The target is the flagellar assembly factor FliW from Mesoaciditogaceae.

Target sequence: MIFETKIGSYDIKEESIFKFAEGIPGFENLKRFAVLSRADTEPIKWFVSLEDKNVALPIIDPWLIFKDYSFTLNEEMLKRIENPKRENVLIFCVIDLHRPNVTVNLMAPIVINIEKGIGSQIIVEGTKYTSRHSVKV

Starting nanobody sequence: QVQLVESGGGLVQAGGSLRLSCGASGTTFSLNDLGWYRQASGKQRELVASITRDGSTEYADSVKGRFTISRDNAKNTVYLQMNSLKPEDTAVYYCKAILILRGIKLEYWGQGTQVTVSS

In silico complex, binder last:
Amino acid sequence: MIFETKIGSYDIKEESIFKFAEGIPGFENLKRFAVLSRADTEPIKWFVSLEDKNVALPIIDPWLIFKDYSFTLNEEMLKRIENPKRENVLIFCVIDLHRPNVTVNLMAPIVINIEKGIGSQIIVEGTKYTSRHSVKV
Amino acid sequence: QVQLVESGGGLVQAGGSLRLSCGASGTTFSLNDLGWYRQASGKQRELVASITRDGSTEYADSVKGRFTISRDNAKNTVYLQMNSLKPEDTAVYYCKAILILRGIKLEYWGQGTQVTVSS
């Protein structure tokens, strides 16, 4: 299916579409997102709204930059995404590419159950992570 | 979907015994740290016993010597043998499985099974 997004028109496959039942913080009314790859921005991916073409967030696998990144997905968080099997859990963090300081929101990972096509952006607690964690490279 | 299911709860007289079982689908217990927790009415959920993937065990002081946690990885099952039961052991008992994925702890919980110990 072809969709207009902030980063262009894409033929978006169903397996790349994820339902966020409560949206994400700051966009609680947007419930359907896609994860898109562009060769010119790899390894950065794009978290795009299918409901508001002005909303697209650059995202990254946080372990590409922060090898020791860790947190707990508790009972409530896992139930919200239907208790995915290990192989069906996908994690991204929003990256802010504004020069001169690139930052990653390690406090609020996006967690996706790829089998059910659902996700949630959660706030991790009891950690040292911030919403604007600096990238040194 | 990962699902944990407890069984073996019920009503028992003080001094009696029960064996709880927890089976799982969607996760392989040999890769998990496992535990039993309980929640009495009006109380917070508390650890009863835990067993690591490599077999190390830990018990709450209130149950030491009376309760035994064990695992059977071939049956994908964890057990809690409860002996010398007391009325204060009355609670809903929950199974917990912990899996680490890339440094992330995934904490799966069962629905719970009621244990009631009458005097």

Every structure and binding outcome described here is computed rather than measured.

## Variant 1: G103L

Binder G103, in CDR3, only grazes target S70 and F71. The G103L change seems to do little to predicted binding, so the starting design remains the running best. The leucine rests against target D68, Y69 and S70, while binder R102 loses its backbone hydrogen bond to target W63. The gain and loss may offset each other.

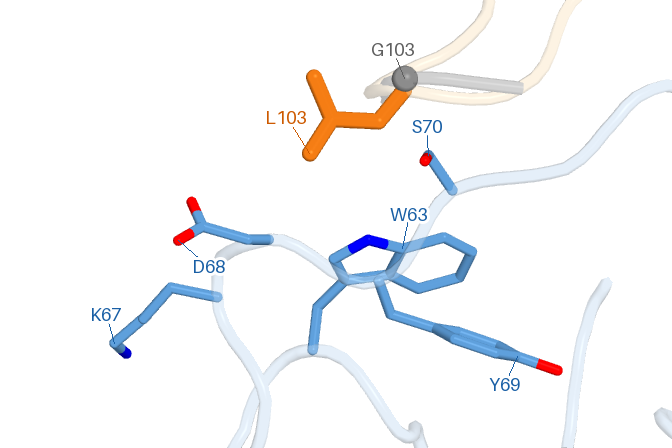
G103L near target D68, Y69 and S70, with the old side chain gray, the new one orange and target residues blue. These views use one predicted model apiece and draw its polar contacts as dashes; the text counts only contacts that most of the models share.

## Variant 2: I104T and E107V

In CDR3, I104 sits against the hydrophobic target residues W63, F71, L73 and I91, while E107 touches target T72 and pairs backbones with L73. With I104T and E107V in place, predicted binding falls sharply, and no reliable pose emerges. A polar threonine plausibly suits that greasy patch poorly, though either edit could be responsible.

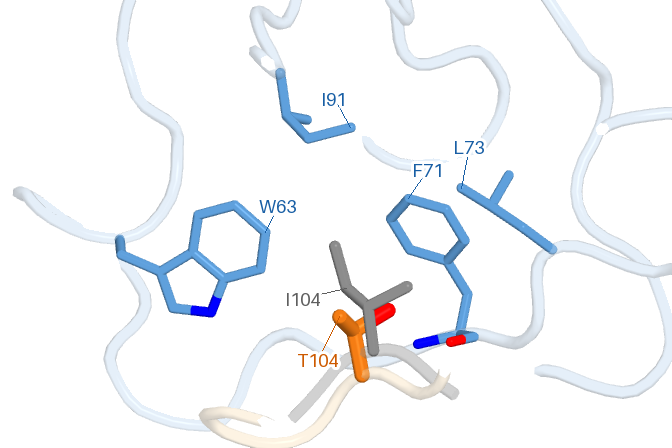
I104T laid onto the earlier pose, among target W63, F71, L73 and I91.

## Variant 3: L99A and Y108I

CDR3 residue L99 touches target R86. Binder Y108 lies against target L78 and N83 and hydrogen-bonds to the P84 backbone. With L99A and Y108I, the modelled binder appears to hold the target less tightly. It adopts a different pose in which neither new residue keeps a steady contact, perhaps because the smaller side chains no longer support the original fit.

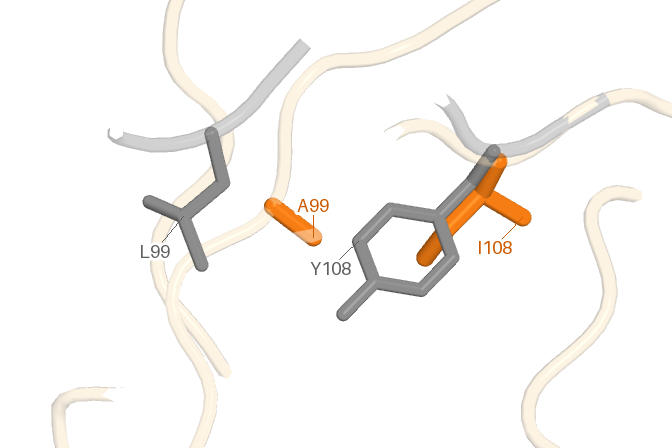
L99A and Y108I, with the old binder laid onto the new pose and no target residue close enough to draw.

## Variant 4: D33V

Binder D33, in CDR1, has no steady target contact. For D33V, the predicted direction of binding is steeply downward. Valine makes no steady contact either, but binder Q1 leaves target E82, and binder V2 and R102 each lose a backbone hydrogen bond, to target N83 and W63 respectively. The aspartate may help indirectly by holding the binding loops in shape.

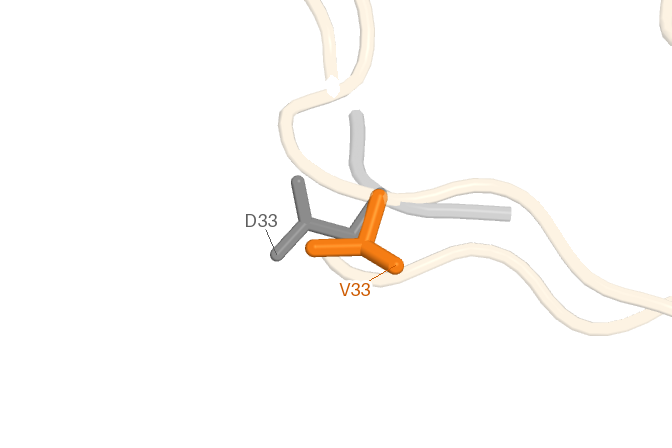
D33V, with no target residue near enough to show.

## Variant 5: L31F and L99F

L31 in CDR1 brushes target R86, and L99 in CDR3 rests against it. As long as L31F and L99F are included, the binder is expected to fall far short of the running best. F99 still meets target R86, F31 has no steady partner, and binder Y108 loses its packing against target N83. The larger rings may crowd the loops, but their effects cannot be separated.

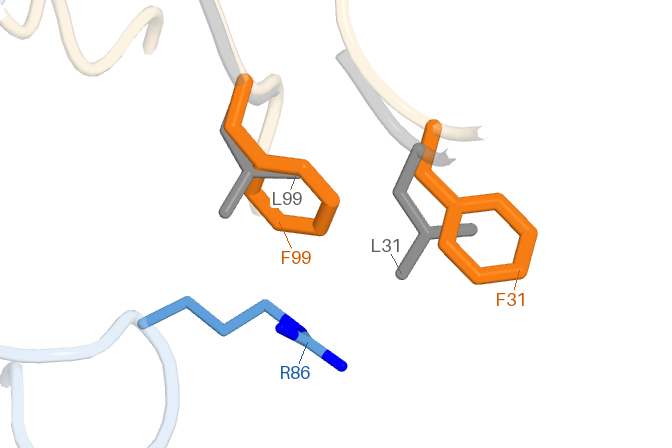
L31F and L99F, shown with target R86.

## Variant 6: L99A and Y108L

Binder L99 contacts target R86, and binder Y108 engages target L78, N83 and P84. The L99A and Y108L variant probably binds far less strongly, according to the prediction, and has no dependable pose. Like isoleucine, leucine at 108 lacks tyrosine's ring and hydroxyl. That may matter, although both substitutions come paired with L99A.

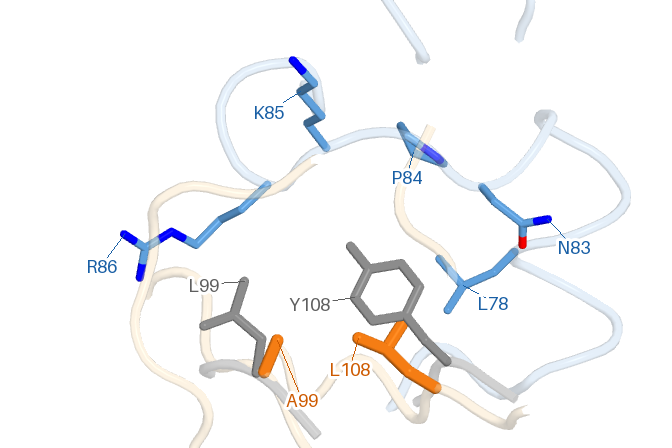
L99A and Y108L with target L78, N83, P84 and R86.

## Variant 7: R102D and Y108L

CDR3 residue R102 forms a salt bridge with target D61 and both touches and hydrogen-bonds to W63. Binder Y108 lies on target L78 and N83. The R102D and Y108L changes seem to hurt predicted binding badly, leaving the pose unresolved. Aspartate would face a like charge at target D61, possibly compounding the loss of the tyrosine.

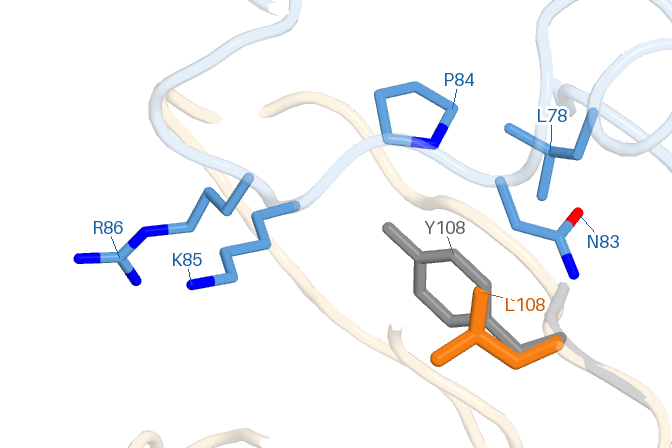
Y108L laid onto the earlier pose, beside target L78, N83 and P84.

## Variant 8: R102D and E107V

Binder R102 meets target D61 and W63, and binder E107 runs alongside target T72 and L73. With R102D and E107V in place, computed binding drops steeply. There is no trustworthy pose from which to read contacts. The charge reversal is a plausible cause, but so is the loss of glutamate at 107.

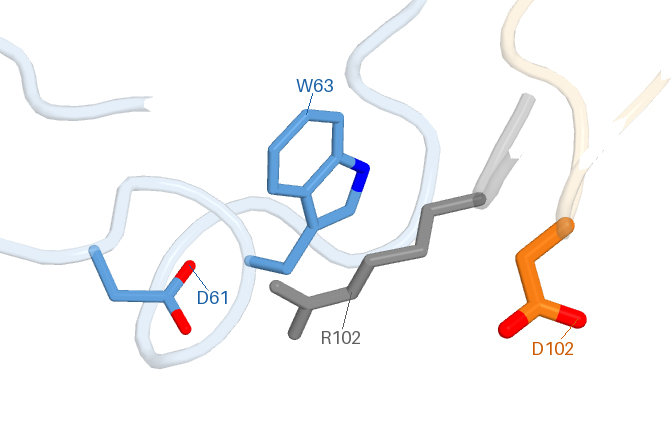
R102D laid onto the earlier pose, with target D61 and W63.

## Variant 9: R102L and I104F

Binder R102 pairs with target D61, and binder I104 occupies the patch around target W63 and F71. With R102L and I104F, the binder appears far weaker in the prediction, and its placement is uncertain. Phenylalanine may be too bulky for the patch, while leucine removes the charge at 102. Neither effect is isolated.

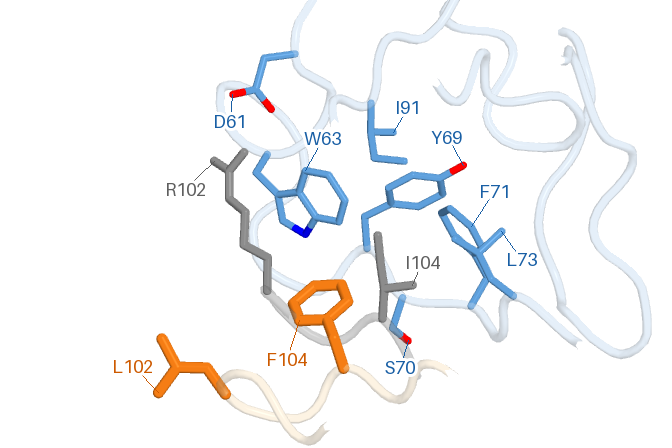
R102L and I104F laid onto the earlier pose, near target D61, W63, F71 and L73.

## Variant 10: G26D and T28S

In CDR1, G26 lightly touches target K85, and T28 has no steady contact. For G26D with T28S, predicted binding moves upward, and this variant becomes the running best. Neither new residue holds a steady target contact, so the contacts do not explain the gain. Longer-range attraction between the aspartate and target K85 is one possibility.

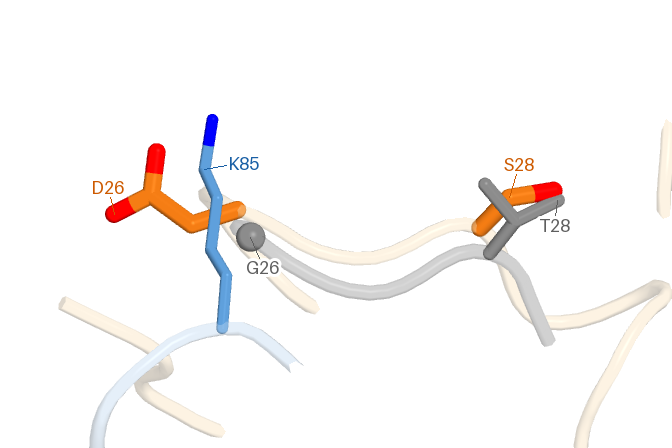
G26D and T28S, shown with target K85.

## Variant 11: L101A and I104V

In CDR3, L101 lies against target R86 and V89, and I104 against target W63, F71, L73 and I91. With L101A and I104V included, the binder is predicted to outbind the running best, and both edits carry forward.

A101 touches target R86 and hydrogen-bonds to it through the backbone. V104 keeps target W63, F71 and L73 and trades I91 for R86. Binder G103 gains a backbone pairing with target F71, while binder R102 lets go of target D61 and W63, so that salt bridge looks dispensable. Together, the smaller side chains may let the loop's backbone settle closer to the target.

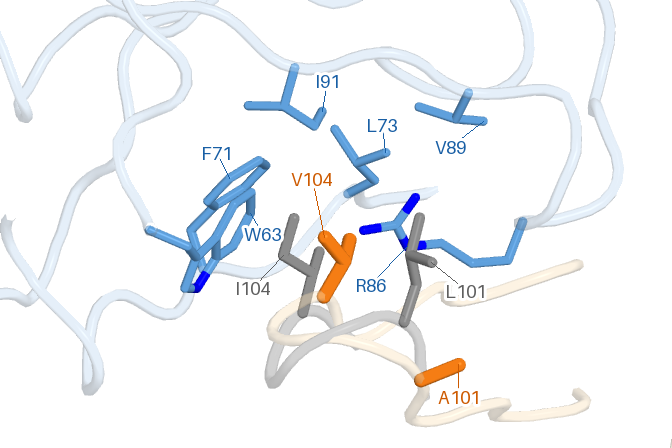
L101A and I104V among target W63, F71, L73, R86, V89 and I91.

## Variant 12: F29L

In the running best, CDR1 residue F29 leans on target K85. The F29L variant probably binds more strongly, as modelled, and becomes the running best. Leucine has no steady target contact, and packing is lost between binder Q1 and target N83 and between binder L106 and target L73. These losses do not explain the improvement, though a smaller residue might sit more comfortably within CDR1.

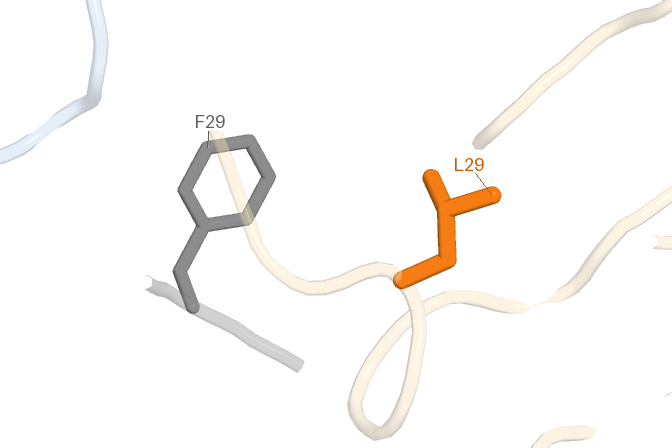
F29L, with the old binder laid onto the new pose and no target residue close enough to draw.

## Variant 13: D26T and G103V

Binder D26 now makes a backbone hydrogen bond to target K85, and binder G103 pairs backbones with target F71. The D26T and G103V changes seem to hurt predicted binding severely, and no reliable pose remains. Position 103 accepts leucine in the starting design, so the newer backbone pairing may need glycine, or valine's branching may be awkward. D26T could also be responsible.

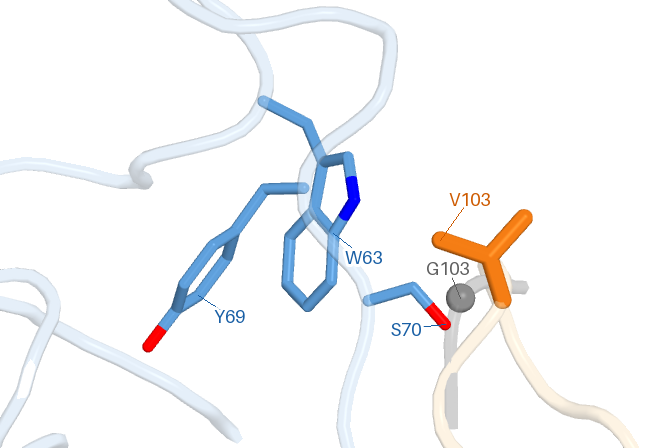
G103V near target W63, Y69 and S70.

## Variant 14: E107L

Binder E107 touches target T72 and shares a backbone hydrogen bond with L73. With E107L in place, predicted binding falls a long way. Leucine keeps both contacts and adds target N74, but binder R102 and V104 lose target R86, and R102 returns to target D61 and W63. Glutamate may therefore help organize CDR3 in a way that extra local packing cannot replace.

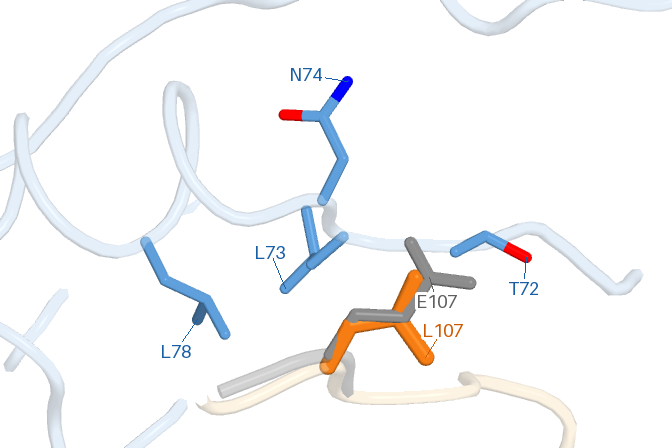
E107L beside target T72, L73, N74 and L78.

## Variant 15: E107V

Valine now replaces the same binder glutamate, which lies along target T72 and L73. With E107V, the modelled binder appears to bind much less tightly. The backbone bond survives and binder L106 regains target L73, but the T72 contact goes, and binder A101 and R102 lose their backbone bonds to target R86. Again, a hydrophobic residue here seems to unsettle the loop. This edit alone might account for the losses in variants 2 and 8, although their background differs.

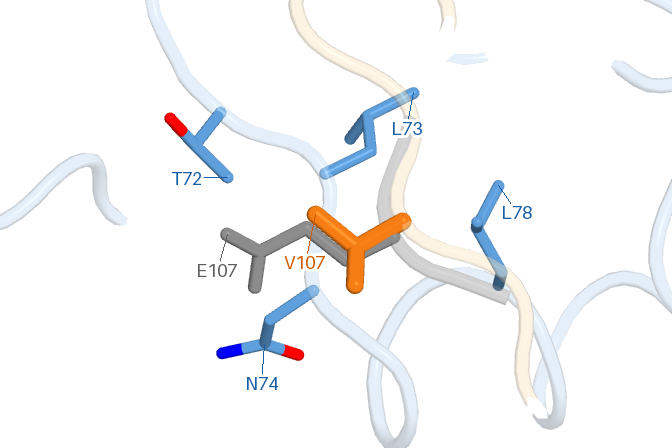
E107V beside target T72, L73, N74 and L78.

## Variant 16: D26Y and E107W

Binder D26 hydrogen-bonds to target K85, and binder E107 meets target T72 and L73. For D26Y with E107W, predicted binding heads sharply downward. The pose changes, placing Y26 against target R86 and W107 against target E42. Swapping two acids for bulky aromatics may disfavor the earlier fit through size, charge or both.

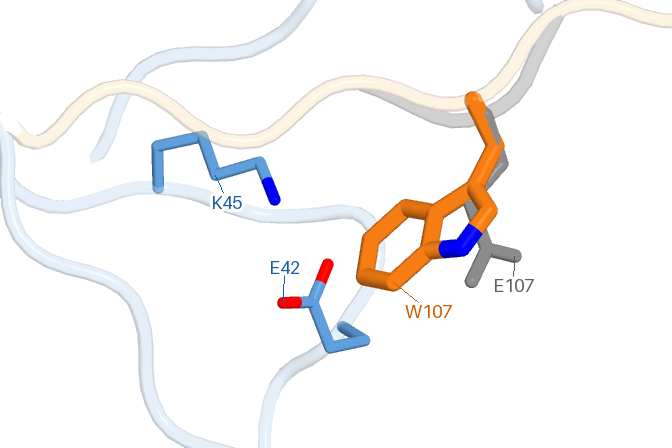
E107W with target E42 and K45, the old binder laid onto the new pose.

## Variant 17: E107D and Y108H

Binder E107 contacts target T72 and L73, while binder Y108 touches target L78 and N83 and bonds to the P84 backbone. Carrying E107D and Y108H, the binder is expected to trail the running best by a wide margin.

D107 keeps the backbone bond but loses target T72, and H108 keeps the packing but loses target P84. Binder V2 drops a backbone bond to target N83, as do binder A101 and R102 to target R86. Renewed contacts of binder L99 with target R86, and of R102 with target D61 and W63, do not compensate. Both new side chains may simply be too short.

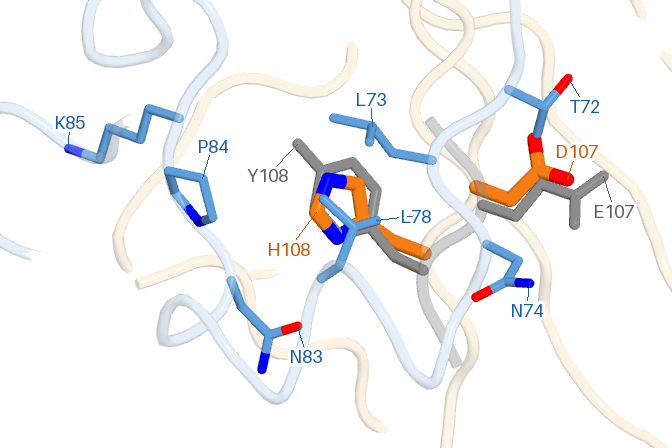
E107D and Y108H with target T72, L73, L78, N83 and P84.

## What the predictions favor

The best design overall is variant 12, which carries G26D, T28S, F29L, L101A and I104V. It is predicted to bind far better than the start, with a confidently modelled interface.

Final sequence: QVQLVESGGGLVQAGGSLRLSCGASDTSLSLNDLGWYRQASGKQRELVASITRDGSTEYADSVKGRFTISRDNAKNTVYLQMNSLKPEDTAVYYCKAILIARGVKLEYWGQGTQVTVSS

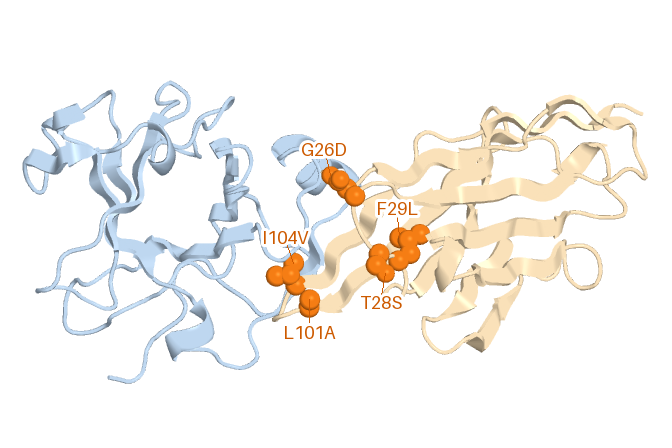
The final complex, with the target pale blue, the binder pale orange and side chains that differ from the start as orange spheres.

The predictions favor a CDR3 whose backbone pairs with target F71 and L73 through binder G103, K105 and E107, while binder A101 and R102 hydrogen-bond to target R86 and binder L106 packs against target L78 and R86. The framework contributes too: Q1 and V2 meet target E82, N83 and K85, and binder R45 and W109 engage target E75, the arginine through a salt bridge. Those framework positions, K105 and L106 remain unvaried.

Among side chains, the predictions favor a compact aliphatic residue at binder 104 against target W63, F71 and L73, together with alanine at binder 101. Glutamate is preferred at 107, and every variant lacking tyrosine at 108 fares worse, though always alongside another edit. In CDR1, they favor D33, L29 and the D26 and S28 pair, despite little direct contact.

The clearest things to avoid are leucine or valine at 107 and valine at 33, each of which alone greatly weakens predicted binding. Paired edits also counsel caution over threonine or phenylalanine at 104, valine at 103, phenylalanines at 31 and 99, and replacing R102.